# A minibinder on the edge of a GroES sheet

Near its C terminus, the bacterial co-chaperonin GroES has a β-strand rich in leucine, isoleucine and valine. Beside it lies a small nonpolar patch with charged residues around the rim. An 84-residue minibinder covers this surface, pairing its second strand with the GroES strand and laying its first helix across the patch.

Target sequence: MNIQPLDNRILVKRAQALSSKGGILLPESAQEKPKEGEVVSVGPGKRDKDGELEVMDLKVGDRVLFGAYAGVEVKTDQEDEEYLILTEEDVLGILVMQ

Starting binder: SNEEDLRKGRAKLTLIYIIDGKIVEVIFFMSLMTEKEIENLTEEAVRVLKRQYPSAPDELFEKIYEDMLRRMREMNEEIKKAAQ

Predicted starting complex, target first:
């Protein structure tokens, strides 16, 4: 997947749940919990009111936590891979990988 | 700035832990949250850390969970106070 996000958007590969196959319903609490994914591409940032580029807090390889319904799904021909476009505002947390 | 963000009901919480001799940084971008939301986010964050550091003892992650929960609750109270 080679998509370059614009502005302060990121492309995230979502961690796949093992039990997501075959129409089995997930427990309600699991469906409402924050989701986790890996940042695979990062936009250049958006500009502030002075025209200066705002530094992205996110980088490729970071693990991000986000709301269960956040972002926009990216359609793919790989059914075992889920990609989302998020904005920085959709991200609840970052686990910075060293 | 964090002060400007607090007036808008937002906060950046940065936590630093040492796991397996490595510095691990966890950053939360918070707005007002319910207790359930704080618990769920903390649980998910700790689960991810356990996956990344499978050799670290469970006792460490229990301490991280308690610290993270406390720090998030404290920040959430600061957000509430700034919103009043």
């Amino acid at each position: 997947m080679n998509i370059q996000p614009l502005d302060n958007r990121i492309l995230v590969k979502r961690a796949q749940a093992l039990s997501s196959k075959g129409g089995i319903l997930l427990p309600e609490s699991a469906q409402e919990k924050p989701k986790e994914g890996e940042v695979v591409s990062v936009g250049p940032g958006k500009r502030d009111k002075d025209g200066e580029l705002e530094v992205m807090d996110l980088k490729v390889g970071d693990r991000v936590l986000f709301g269960a319904y956040a972002g926009v799904e990216v359609k793919t021909d790989q059914e075992d891979e889920e990609y989302l476009i998020l904005t920085e505002e959709d991200v609840l947390g970052i686990l910075v990988m060293q | 700035s964090n002060e400007e963000d607090l007036r808008k009901g937002r906060a950046k919480l940065t936590l630093i832990y040492i796991i397996d001799g490595k510095i691990v940084e966890v950053i939360f971008f918070m707005s007002l949250m319910t207790e359930k939301e704080i618990e769920n986010l903390t649980e998910e964050a700790v689960r991810v850390l356990k996956r990344q550091y499978p050799s670290a003892p469970d006792e460490l992650f229990e301490k991280i969970y308690e610290d993270m929960l406390r720090r998030m609750r404290e920040m959430n109270e600061e957000i509430k106070k700034a919103a009043q």

All structures and shifts in binding described here are computed, and none has been checked by experiment. Each variant is built on the working design, the best one so far, and compared with it.

## The paired strand

The first change is F29L. The binder's F29 rests against target D57, V91 and I94, and its backbone hydrogen-bonds to that of target L92. The F29L variant is predicted to bind about as strongly, and the working design keeps F29. Leucine retains the backbone bond and the V91 contact, which suggests that the ring's extra reach is dispensable.

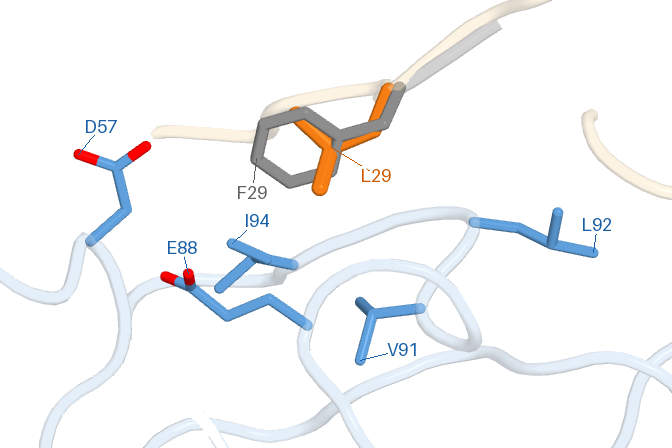
F29L beside target D57, E88, V91, L92 and I94, with the old side chain in gray, the new one in orange and target residues in blue. Only one of the repeated predictions is pictured each time, with dashes for its possible hydrogen bonds; a bond that most other predictions lack is treated as absent in the text.

Next, F29Y comes with A45I, at a helix position that only grazes target L65 and L95. The pair is predicted to weaken binding greatly. No reliable bound structure emerges, so the new contacts are unknown. Isoleucine may crowd the helix, or the tyrosine hydroxyl may lack a partner.

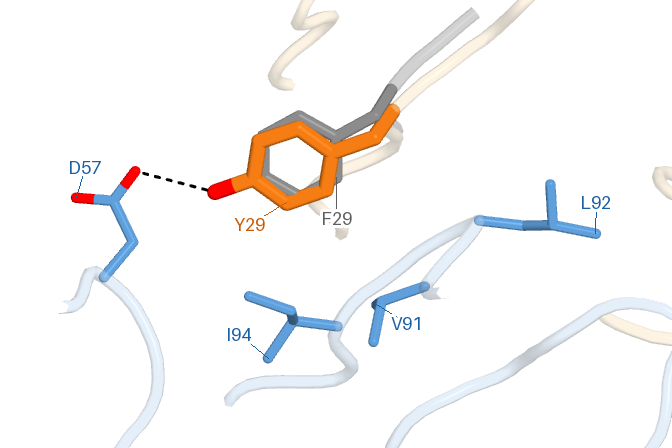
F29Y with target D57, V91, L92 and I94.

Another variant combines F29W with E43K, where the binder's E43 forms a salt bridge with target K33. With both present, the binder's hold is expected to loosen. Its placement is uncertain, and either the larger ring or a positive charge facing K33 could be responsible.

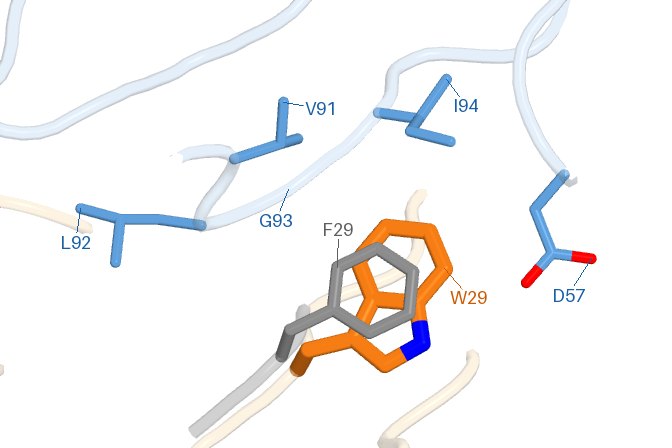
F29W with target D57, V91, L92, G93 and I94.

E25Q and F28A change two strand positions together. The binder's E25 touches target V96 and shares a backbone hydrogen bond with it, while F28 just brushes target L65, L92 and G93. The combination is expected to impair binding severely. There is no trustworthy model of the complex, and although losing a ring is the bigger chemical step, this variant cannot separate the two.

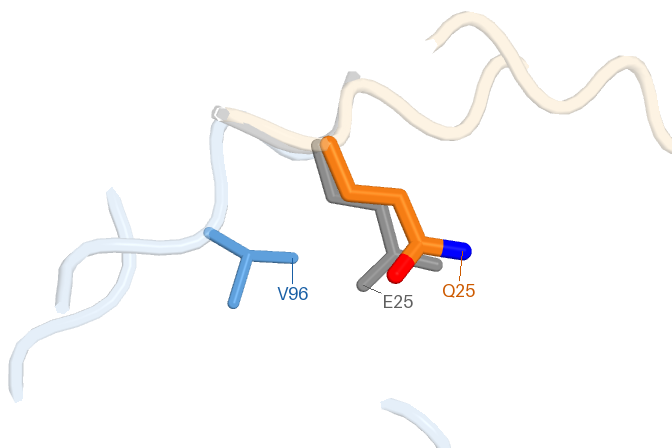
E25Q near target V96, with the variant laid onto the earlier design's pose.

I27V trims one carbon from a binder residue whose backbone pairs with target I94. The predicted consequence is weakened binding, with no clear bound arrangement. Valine could make the same backbone bond, so the original contact does not explain the loss.

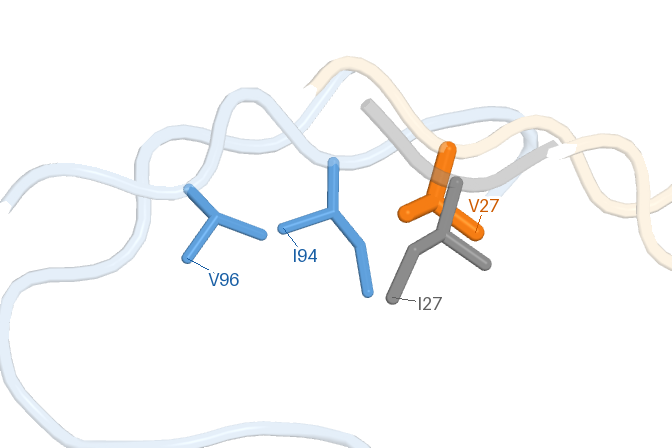
I27V with target I94 and V96.

## The helix face

V48H alters a binder valine that nestles among target E36, R63 and L95. This variant is expected to bind far less strongly. It cannot be placed with confidence, but a larger, more polar ring seems a poor match for a space that valine fills compactly.

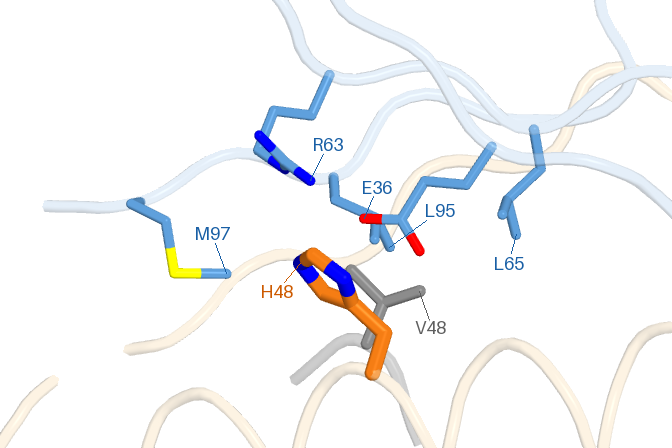
V48H with target E36, R63, L65, L95 and M97.

V48F offers the same three target residues a nonpolar ring. It is predicted to weaken binding greatly, again leaving the contacts unresolved. Since both rings fare badly, size or shape is a likelier problem than polarity alone.

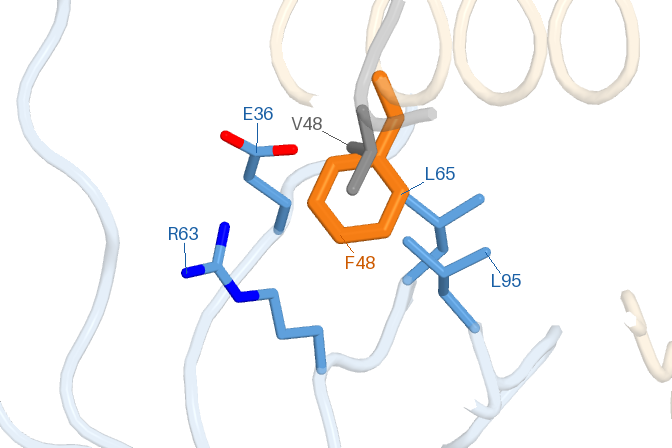
V48F with target E36, R63, L65 and L95.

L41F and E44N come together. The binder's L41 fits against target P34, L65 and L92, and its E44 also leans on L65. With these changes, the modelled grip loosens sharply and no dependable complex forms in the prediction. Phenylalanine may be too bulky, asparagine too short and polar to cover L65, or both.

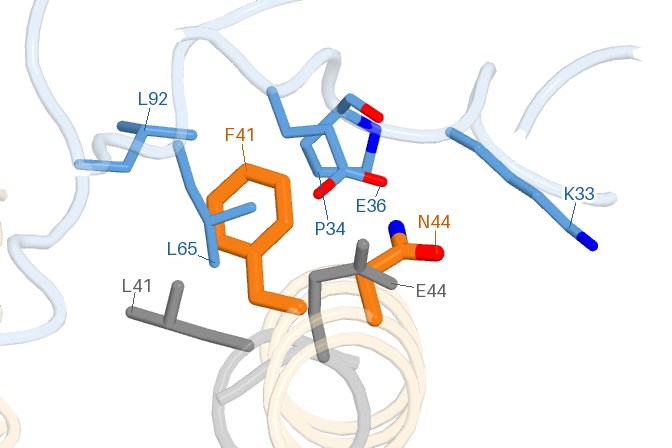
L41F and E44N with target K33, P34, E36, L65 and L92.

L49S replaces a binder leucine that lies against target L95. It is predicted to improve binding, and S49 joins the working design. Serine only skims L95, so added contact there is not the explanation. A smaller residue may let the helix and strand settle more comfortably around the target.

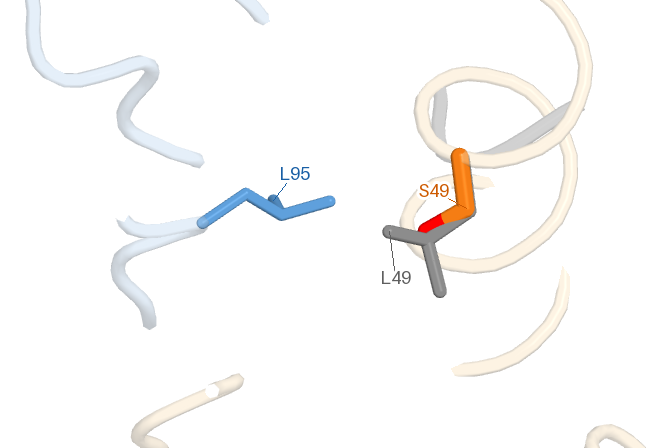
L49S beside target L95.

## The strand and the charged rim

F28A now appears alone, removing the binder ring that lightly touches target L65, L92 and G93. The computed result is much weaker binding, without a well-defined complex. This change could therefore account for the earlier loss alongside E25Q. The ring may support the binder's own fold, holding the strand in position despite making little direct contact.

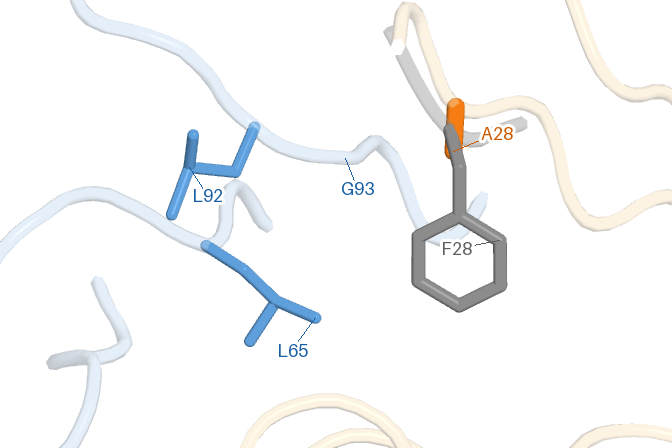
F28A near target L65, L92 and G93, with the variant laid onto the earlier design's pose.

N40D adds a negative charge where the binder's helix meets target K33 and P34. The N40D variant is predicted to bind more strongly and becomes the working design. Aspartate touches the same two residues. Attraction to the positive K33 is a plausible reason, though no salt bridge is modelled.

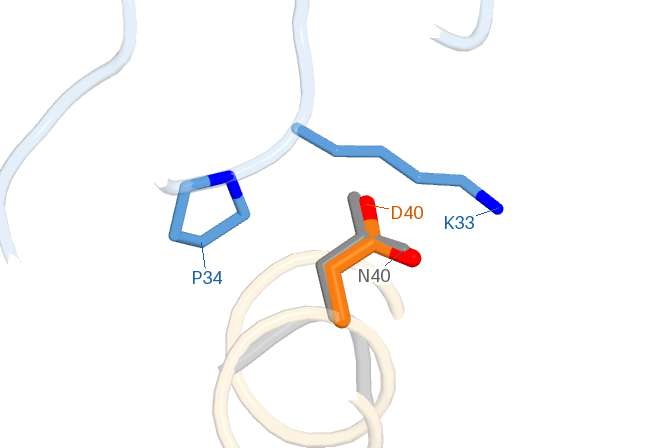
N40D with target K33 and P34.

E25F puts an aromatic ring on the binder residue whose backbone pairs with target V96. In the prediction it weakens binding greatly, and the binder's position is unclear. A backbone bond does not require glutamate, so the cause is not evident from the contacts. This site may simply prefer a polar side chain.

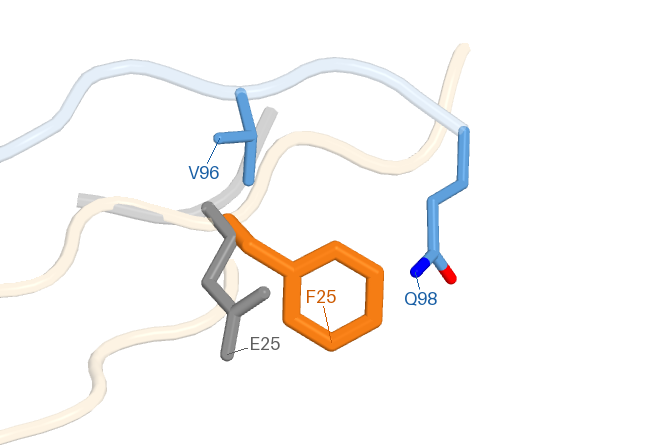
E25F with target V96 and Q98.

The next variant carries K8R and E44L. The binder's K8 sits in a loop with no lasting target contact, while E44 rests on target L65. With both changes, the binder's hold is expected to tighten, and both are carried forward. R8 still has no steady partner, but L44 reaches target P34, K35 and E36 as well as L65. Elsewhere, binder V24 gains contact with target M97, and binder E43 loses its salt bridge to target K33. Leucine plausibly covers the patch better and removes a negative charge near E36, although it is not tested alone.

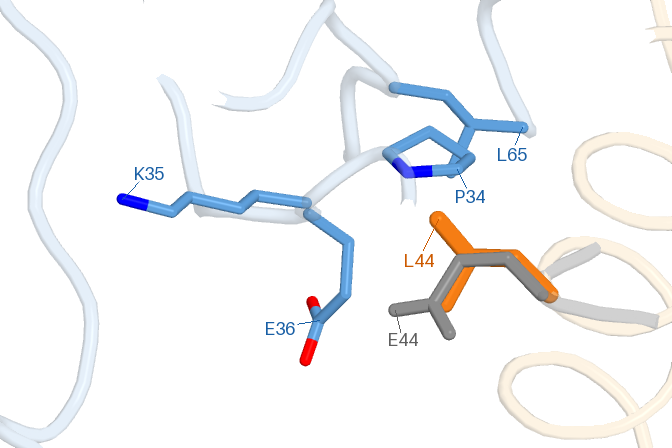
E44L with target P34, K35, E36 and L65.

I27L and D40I change the binder residue paired with target I94 and the one touching target K33 and P34. Together they are predicted to impair binding severely, and no convincing bound structure remains. Leucine lacks the β-branching that suits a strand, while isoleucine gives up the charge beside K33. Either could matter.

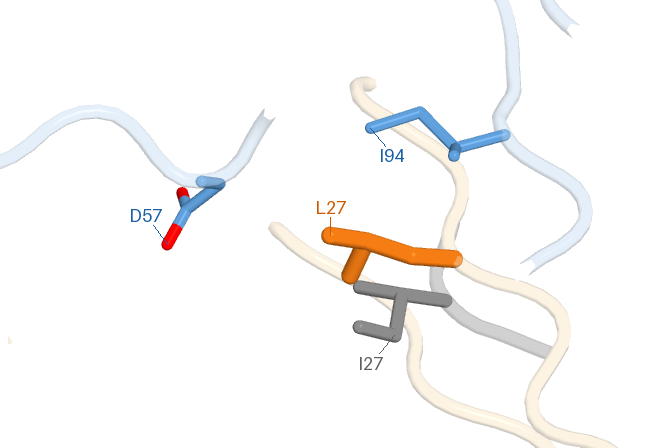
I27L with target D57 and I94.

## The strand's ends and a binder loop

S49G removes a binder side chain that lightly contacts target L95 and M97. The predicted consequence is weakened binding, so serine stays. Glycine still grazes L95, and binder E25 gains contact with target V96. However, binder K22 and V24 lose their contacts with target Q98 and M97, respectively, and binder Q52 loses its hydrogen bond to the Q98 backbone. Position 49 seems to suit a small residue, but glycine may make the helix too flexible.

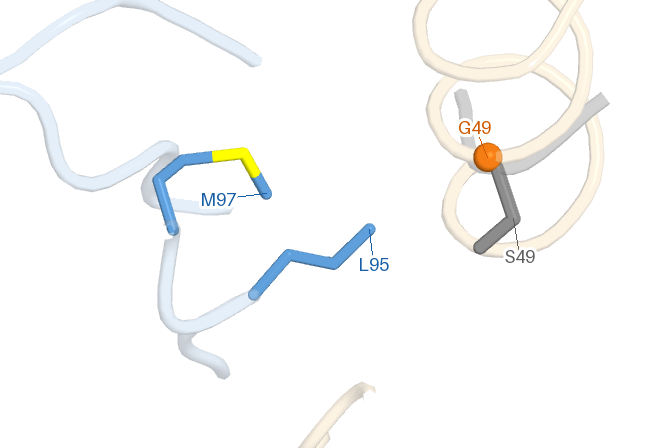
S49G with target L95 and M97.

F29M replaces the binder ring that now lies against target V91 and I94. This variant is expected to bind about as strongly, and F29 is retained. Methionine keeps the backbone bond to target L92 and shifts its side-chain contact to that residue. As with leucine, a different nonpolar shape appears acceptable.

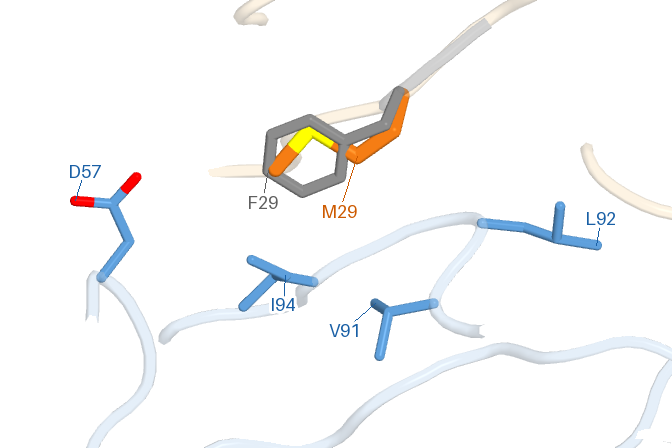
F29M with target D57, V91, L92 and I94.

R8N shortens and neutralizes the binder loop residue that has no steady target partner. It has essentially no effect on predicted binding, and R8 stays. Asparagine makes no lasting contact either, which supports the inference that E44L was the useful half of its pair.

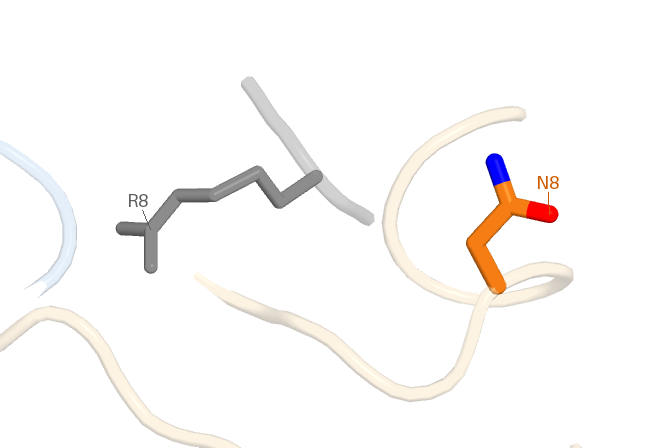
R8N, with the old binder laid onto the new pose and no target residue close enough to draw.

## The whole interface

The best design overall carries K8R, N40D, E44L and L49S. It is predicted to bind far better than the starting binder, and its interface is modelled with confidence.

Final binder: SNEEDLRRGRAKLTLIYIIDGKIVEVIFFMSLMTEKEIEDLTELAVRVSKRQYPSAPDELFEKIYEDMLRRMREMNEEIKKAAQ

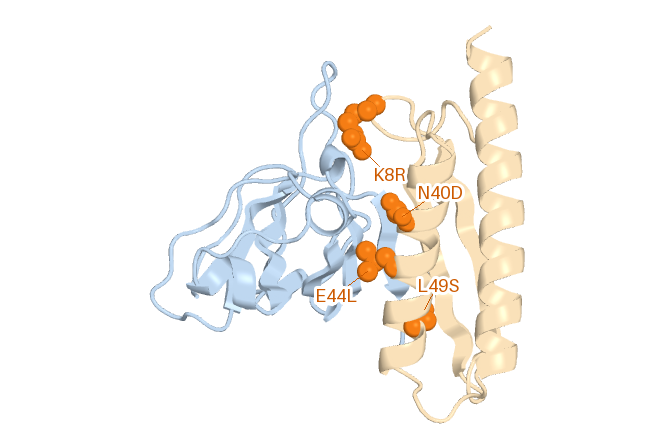
The final complex, with GroES in pale blue, the binder in pale orange and side chains that differ from the start as orange spheres.

The predictions favor a binder anchored by backbone pairing, with its residues 25, 27 and 29 bonded to target V96, I94 and L92. Along that strand, they prefer glutamate to phenylalanine at 25, isoleucine to valine at 27, and phenylalanine to alanine at 28. Position 29 accepts phenylalanine, leucine or methionine.

On the binder's helix, they favor aliphatic side chains over the patch around target P34, L65 and L95: leucine at 41 and 44, though both are judged only in paired changes, and a compact valine at 48. Serine does best of the residues tried at 49. Polar groups line the rim, where binder D40 sits by target K33 and binder R51 forms a salt bridge with target E36. At the two ends, binder R10 hydrogen-bonds to the backbone of target E88, E89 and V91, and binder Q52 and Y53 to that of target Q98.

The predictions argue against rings at binder position 48, glycine at 49, and trimming a residue such as F28 merely because it hardly touches the target.